The starting design is an antibody Fv, a VH paired with a VL, modelled against the bacterial addiction module toxin RelE. Every structure and binding effect here is computed, and none is measured.

Target: MYRIEYGKQAIKALRKMPKNMRHRIMEKVNTLASAPFYAANVKKLSGSENVYRLRVADWRIVYIVEDDRLLISIVKIDARGGVYK

Starting design: VH: EVQLQESGPSLVKPSQTLSLTCSVTGDSVTSRSWSWIRKFPGNKLEYMGYINRSGGTTYHPSLKSRISITRDTSKNQHYLQLSSVTTEDTATYYCANYYGSYWGEGTLVTVSA VL: DIVLTQSPATLSVTPGDSVSLSCRASQSVSYLLHWYQQKSHESPRLLIKYILILLSGIPSRFSGSGSGTDFTLSINSVETEDFGMYFCQQLSRNPSTFGGGTKLEIK

Folding the sequences together gives this model.
Amino acid sequence: MYRIEYGKQAIKALRKMPKNMRHRIMEKVNTLASAPFYAANVKKLSGSENVYRLRVADWRIVYIVEDDRLLISIVKIDARGGVYK
Amino acid sequence: EVQLQESGPSLVKPSQTLSLTCSVTGDSVTSRSWSWIRKFPGNKLEYMGYINRSGGTTYHPSLKSRISITRDTSKNQHYLQLSSVTTEDTATYYCANYYGSYWGEGTLVTVSA
Amino acid sequence: DIVLTQSPATLSVTPGDSVSLSCRASQSVSYLLHWYQQKSHESPRLLIKYILILLSGIPSRFSGSGSGTDFTLSINSVETEDFGMYFCQQLSRNPSTFGGGTKLEIK
């Protein structure tokens, strides 16, 4: 099981979004702990060996997998195109 | 806590092979990917290459003909060899993990006749 | 090779000032950009990984921002222990490369 850590930008974004979306995103992120590579809404970002994107509704979650530390770092959480205020 | 320590000669003659050892404590040498980085006079850093957890290597293209990174699991060490050195290889050499969170103290290697 | 251009080369400040250090990449590095501090006679110290993530034990006055090719290390209210060299590194393409560094020095 991978350990999950959230970066400062990711925490700030979670605090600003509606509570129901925050809970949904955190639930989906928690599922990455057992399977970070192959979930249906996950895409490996081109030009990288270990950077991935998870989609949850209009939100994109960028995360890094450090396999030798069994660590998932949530780098950025953004609404697509700035539609969320 | 993971700790790294470089060791090897401080002076190497031109045309010889520079050989350095990185001793790893606090983790297995096979549990991480390990890098060699050097710092030239004038504060220029160059990433030389790494050995991954499976033993595969990736090298800086300009060094590929002269560089070898290897490891020894029984000694818990990994190694840098750089052949056919010139005075332009004078630098401080560091070992680090691939992700850059652990660094050795560095060792100055001077290439001089 | 991806060239990382750091500016300014030298930044002279008084303790308490807030500063920003620039790193520009010749092409996109995705999220694989790190910031290091290196003081005289010391090893590089990783401050920020993946543009945005502050390492444990690094003071909260440090932060990272940017995307694509333009990246910034910010220090809010510089302290005397912050003076030294700062380098950015990309790990997106082989060879991994470092910027030329910014020297942060006391005015």

Numbering runs sequentially along each chain. VL lies across the target's strands, with Tyr31, Leu32, Tyr50, Leu52 and Ile53 covering a largely hydrophobic patch that includes target Val51, Val62, Ile64 and Val75. VL Lys49 forms salt bridges with target Glu5 and Glu66, while VH meets the loop around target Asp67 and Asp68. Each step makes one or more swaps in the template, the best design so far.

## Step 1: VL 31

Checked in silico, VL Tyr31Asn looks like a major binding downgrade. The tyrosine in CDR-L1 rests on target Val62 and Val75, and with asparagine the complex has no reliable pose. A small polar amide is probably poor cover for two valines.

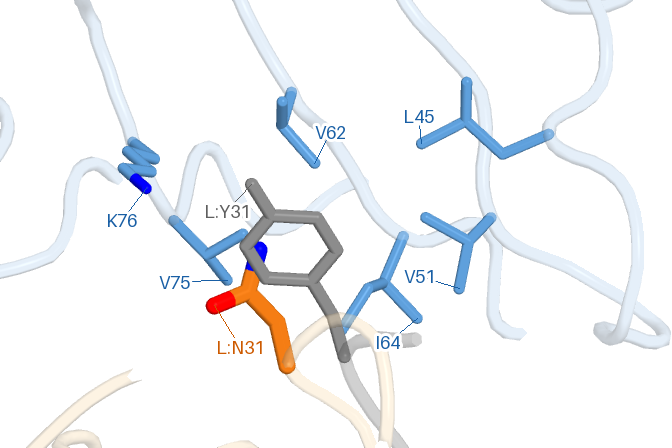
VL Tyr31Asn near target Val62 and Val75, with the old side chain gray, the new one orange and target residues blue. Here and below, any dashes link polar atoms that lie close in one sampled model; the discussion ignores those that don't recur across predictions.

## Step 2: VL 31, 52 and 53

Taken as a set, VL Tyr31Glu + Leu52Tyr + Ile53Val appears to disfavor predicted binding. All three original residues touch target Val75, and the variant cannot be placed with confidence. Putting a charge against valines is a plausible cost, though the swaps are not separated.

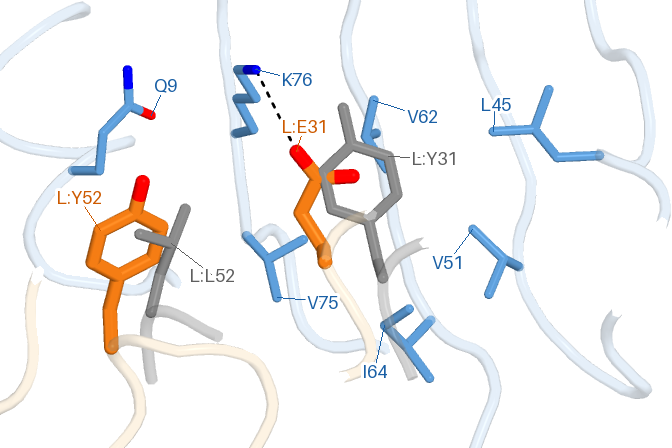
VL Tyr31Glu and Leu52Tyr near target Val62, Val75 and Lys76.

## Step 3: VH 99

As a variant of the template, VH Tyr99Glu is predicted to be a weaker binder. This CDR-H3 ring lies against target Glu66 and Asp68. Glutamate leaves the pose uncertain, perhaps because those acids repel it.

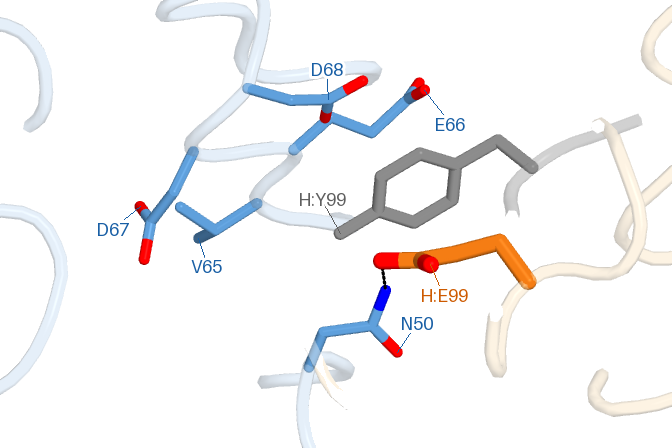
VH Tyr99Glu beside target Glu66, Asp67 and Asp68.

## Step 4: VL 50

Carrying VL Tyr50Leu, the Fv is impaired in modelled binding. The CDR-L2 tyrosine both packs against target Ile64 and Glu66 and hydrogen-bonds to the latter. No dependable pose emerges with leucine, which is hydrophobic but cannot supply that bond.

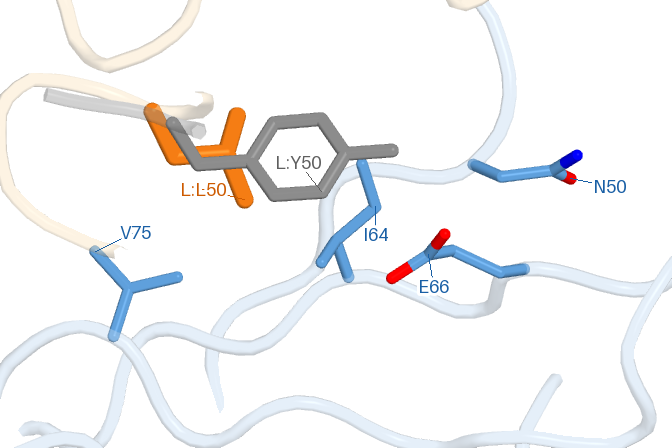
VL Tyr50Leu near target Ile64 and Glu66.

## Step 5: VH 98

The bottom line on VH Tyr98Arg is improved predicted binding. Tyrosine makes no steady contact from this CDR-H3 position, whereas the long, positive arginine forms a salt bridge with target Glu49.

The surroundings shift too. VH Asn97 gains a hydrogen bond to target Asp68, VH Arg32 meets target Arg69 and VL Leu32 reaches target Ile64, while VH Arg53 loses its bridge to target Asp67. This design becomes the template.

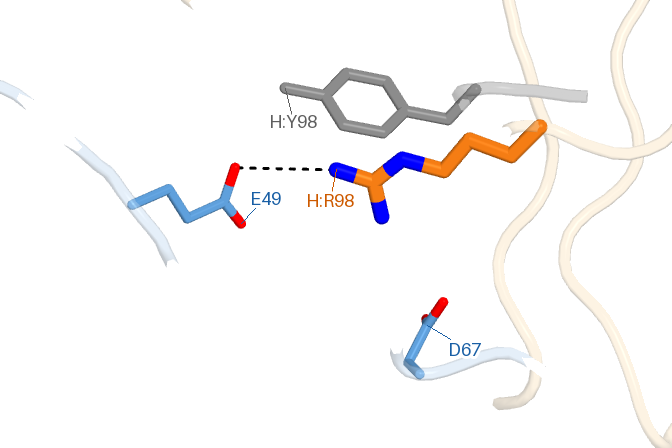
VH Tyr98Arg with target Glu49 and Asp67.

## Step 6: VL 32

VL Leu32Asn likely makes a looser binder than the template. Leucine's packing against target Val51 and Ile64 gives way to a hydrogen bond with target Ser48, and VH Ser33 and Asn97 lose their bonds to target Asp68. New polar contacts, here and elsewhere, apparently fail to cover those losses.

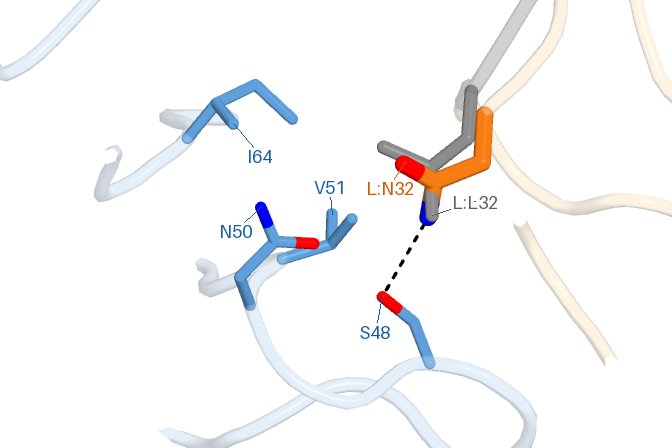
VL Leu32Asn among target Ser48, Val51 and Ile64.

## Step 7: VL 50 and 92

Checked computationally, VL Tyr50Lys + Ser92Thr looks like a steep drop in binding, with no trustworthy pose. In this template VL Tyr50 spans target Ile64, Glu66, Ser73 and Val75, while VL Ser92 only grazes target Gly47. Losing the ring is therefore the likelier cause.

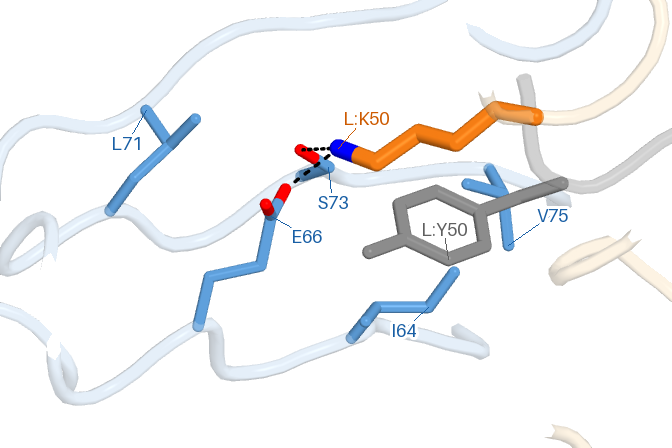
VL Tyr50Lys near target Ile64, Glu66, Ser73 and Val75.

## Step 8: VH 32, VL 32 and 53

Taken together, VH Arg32Lys + VL Leu32Thr + VL Ile53Val appears to strongly disfavor modelled binding. The original residues contact target Asp68 and Arg69, Val51 and Ile64, and Gly7, Ser73 and Val75, respectively. Each replacement is smaller, which may thin the packing, but the unresolved pose cannot show which matters.

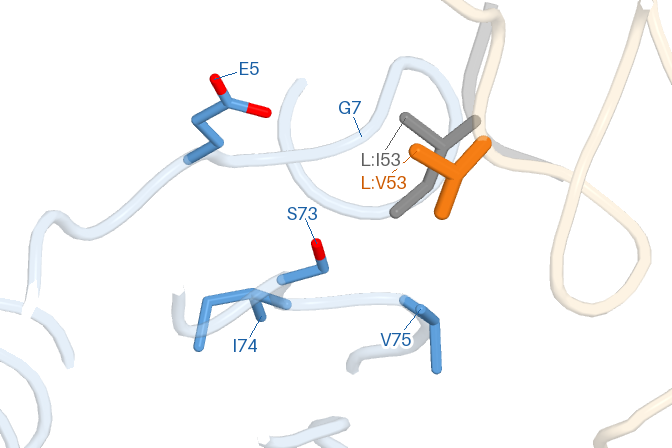
VL Ile53Val near target Gly7, Ser73 and Val75.

## Step 9: VL 50 and 52

Set against the template, VL Tyr50Lys + Leu52Tyr is predicted to be a much weaker binder. The position 50 ring is gone again, along with a leucine that fits against target Gln9, Val75 and Lys76, and the pose is uncertain. Lysine could in principle pair with target Glu66, but neither design containing it shows a benefit.

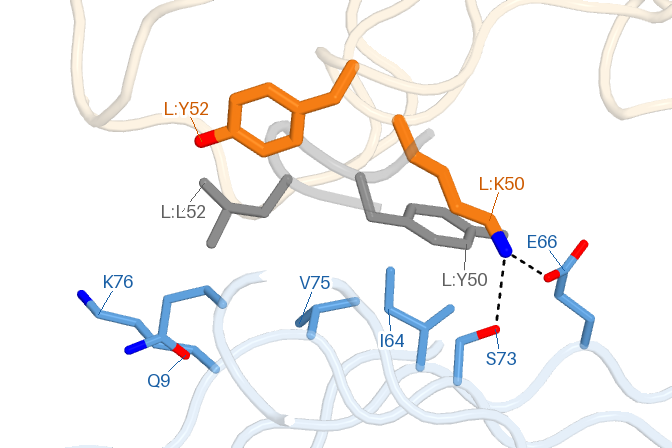
VL Tyr50Lys and Leu52Tyr near target Gln9, Glu66, Val75 and Lys76.

## Step 10: VH 98

With VH Arg98Ser, the Fv is severely impaired in computed binding. Serine makes no steady contact, so the bridge to target Glu49 disappears, and VH Ser33 and Asn97 lose their bonds to target Asp68. VH Arg53 regains target Asp67, just as in the starting design. This near reversal of step 5 suggests that Arg98 helps seat the neighboring VH loops.

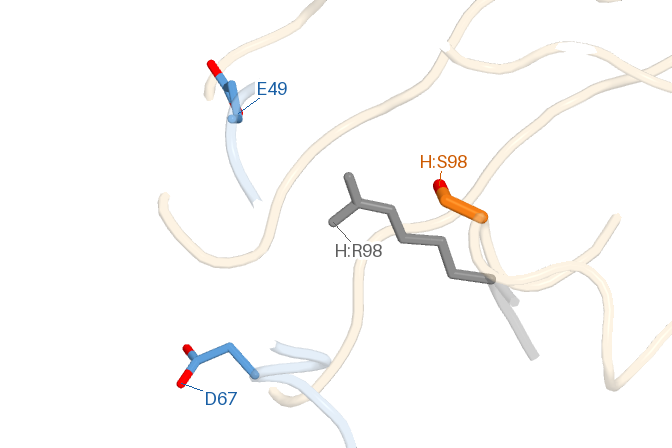
VH Arg98Ser with target Glu49 and Asp67.

## Step 11: VH 30, 32 and 101

For VH Thr30Lys + Arg32Leu + Ser101Asn, the verdict is better predicted binding. Position 30 has no steady contact before or after. VH Leu32 only brushes target Asp68, but it removes a positive charge from beside target Arg69, to which VH Asn101 now hydrogen-bonds. VH Ser33 gains packing against target Asp68 as VH Asn97 loses its bond there.

Less repulsion and the new bond could both help, though neither is tested alone. All three swaps enter the template.

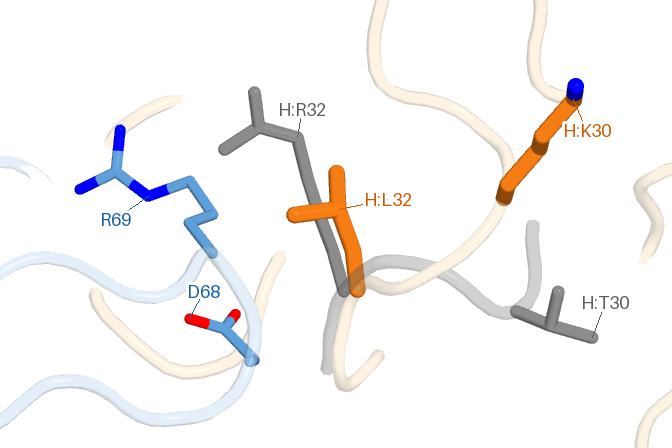
VH Arg32Leu and Thr30Lys, shown with target Asp68 and Arg69.

## Step 12: VH 33, VL 30 and 53

VH Ser33Asn + VL Ser30Leu + VL Ile53Ser likely loosens binding relative to the template. VH Asn33 adds a hydrogen bond to target Asp67, and VL Leu30 settles against target Val51. However, VL Ser53 gives up isoleucine's packing on target Gly7, Ser73 and Val75, and VL Leu52 also loses Val75. The thinner cover may outweigh the gains, but no one swap can be blamed.

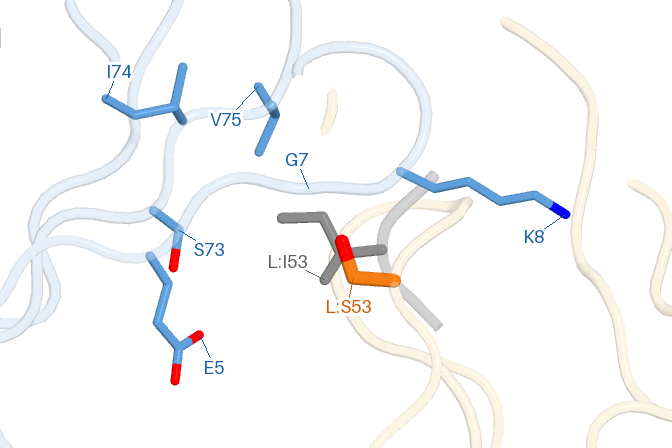
VL Ile53Ser near target Gly7, Ser73 and Val75.

## Step 13: VL 50 and 52

In silico, VL Tyr50Leu + Leu52Val looks like a large step down in binding. VL Leu50 keeps only target Ile64 from the tyrosine's broad footprint, losing the bond to target Glu66, and the shorter VL Val52 no longer reaches target Val75. Both seem too small to fill their places, and the bond from VH Asn101 to target Arg69 goes as well.

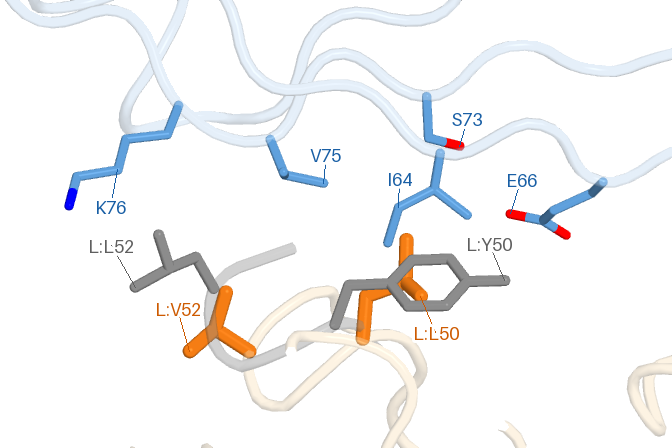
VL Tyr50Leu and Leu52Val near target Ile64, Glu66 and Val75.

## Step 14: VH 32 and 97

Taken as a pair, VH Leu32Asn + Asn97Trp appears to work against predicted binding. Position 32 stays at the fringe, while tryptophan turns a glancing contact with target Arg69 into real packing. Meanwhile VH Tyr99 loses target Asp68 and VL Tyr50 loses target Ser73, so the bulky ring may be displacing useful contacts.

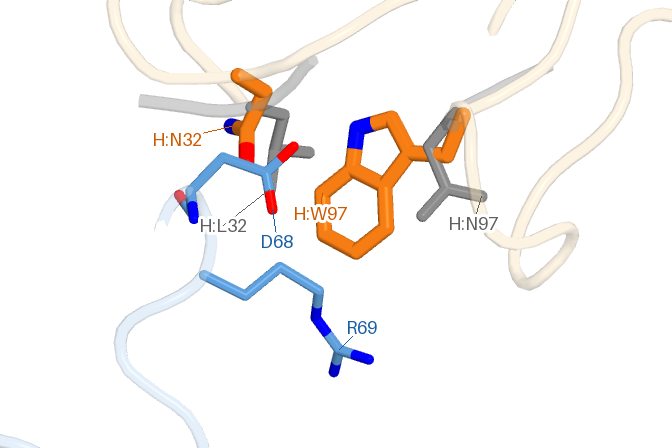
VH Leu32Asn and Asn97Trp beside target Asp68 and Arg69.

## Step 15: VL 53 and 92

Compared with the template, VL Ile53Ser + Ser92Ile is computed to be a stronger binder. In CDR-L3, isoleucine packs against target Gly47 and Ser48, where serine hardly reached. VL Ser53 trades firm packing for light contacts with target Gly7, Lys8, Ile74 and Val75.

Since Ile53Ser also features in the setback of step 12, the added surface at position 92 is the more tempting explanation, but it is not isolated. Both swaps join the template.

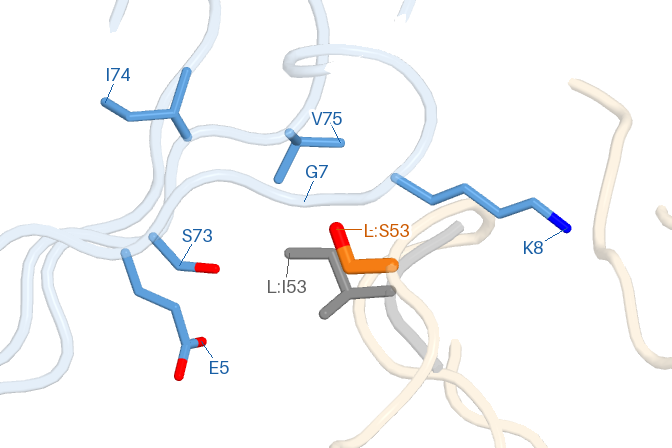
VL Ile53Ser near target Gly7, Lys8, Ile74 and Val75.

## Step 16: VH 98 and 99, VL 50

Carrying VH Arg98Leu + VH Tyr99Trp + VL Tyr50Asn, the Fv is badly impaired in modelled binding. VH Leu98 cannot bridge to target Glu49, and VL Asn50 retains only target Ile64. VH Trp99 does pack against target Asn50, Ile64 and Glu66, but any benefit is probably swamped by the loss of two anchors.

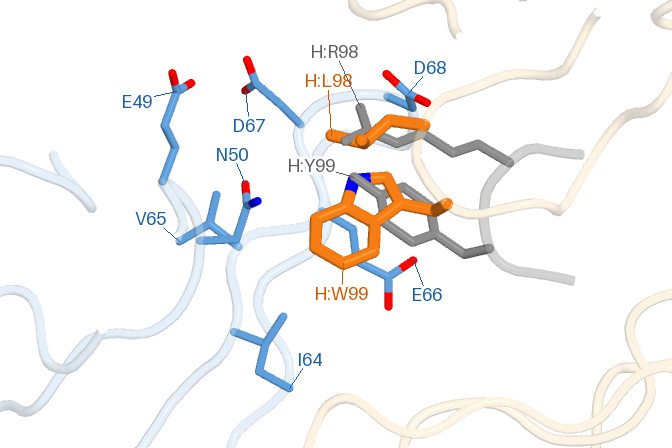
VH Tyr99Trp and Arg98Leu near target Glu49, Asn50, Ile64 and Glu66.

## Step 17: VH 32 and 33, VL 30

The bottom line on VH Leu32Ala + VH Ser33Ala + VL Ser30Leu is far poorer predicted binding. The alanines preserve the contacts with target Asp68, including the backbone hydrogen bond from position 33, and VL Leu30 merely skims the target loop around Gly47. The notable loss lies elsewhere, in the bridge from VH Arg98 to target Glu49. The local contacts do not explain why it breaks.

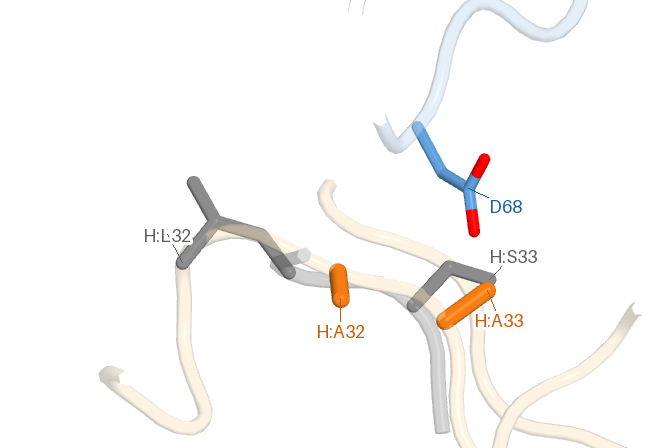
VH Ser33Ala and Leu32Ala beside target Asp68.

## What RelE wants from a binder

The best design is the one from step 15, predicted to bind far better than the start and with a confidently modelled interface. It carries VH Thr30Lys + Arg32Leu + Tyr98Arg + Ser101Asn and VL Ile53Ser + Ser92Ile.

Final design: VH: EVQLQESGPSLVKPSQTLSLTCSVTGDSVKSLSWSWIRKFPGNKLEYMGYINRSGGTTYHPSLKSRISITRDTSKNQHYLQLSSVTTEDTATYYCANRYGNYWGEGTLVTVSA VL: DIVLTQSPATLSVTPGDSVSLSCRASQSVSYLLHWYQQKSHESPRLLIKYILSLLSGIPSRFSGSGSGTDFTLSINSVETEDFGMYFCQQLIRNPSTFGGGTKLEIK

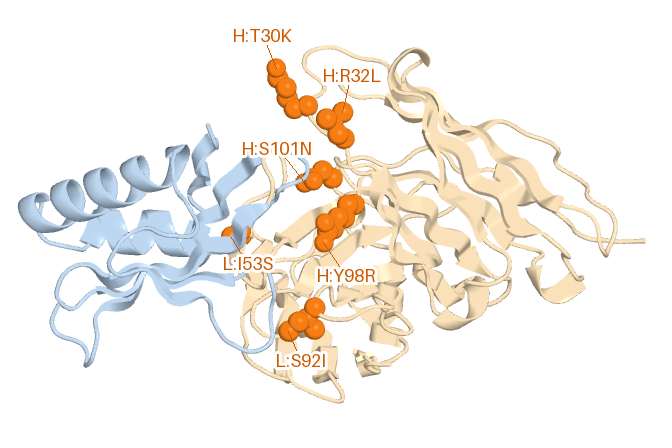
The whole final complex, with the target pale blue, the binder pale orange and side chains that differ from the start as orange spheres.

On the target's strands, the predictions favor broad hydrophobic cover: tyrosine at VL 31 against target Val62, leucine at VL 32 against Val51 and Ile64, and leucine at VL 52 against Val75. VL 50 is best served by tyrosine, which both packs and hydrogen-bonds to target Glu66. Isoleucine at VL 92 extends the cover to target Gly47 and Ser48.

Around that patch, they favor well-placed polar partners. Arginine at VH 98, bridging to target Glu49, has the clearest support, and VL Lys49 pairs with target Glu5 and Glu66, though it is never varied. In the final model, VH Ser33, Asn97 and Tyr99 hold target Asp68, and VH Tyr102, rather than Asn101, bonds to target Arg69.

The predictions argue against small polar residues at VL 31 and 32, any of the tested replacements for VL Tyr50, an acid at VH 99, and changes that cost the Glu49 bridge. More tentatively, they prefer VH 32 uncharged beside target Arg69.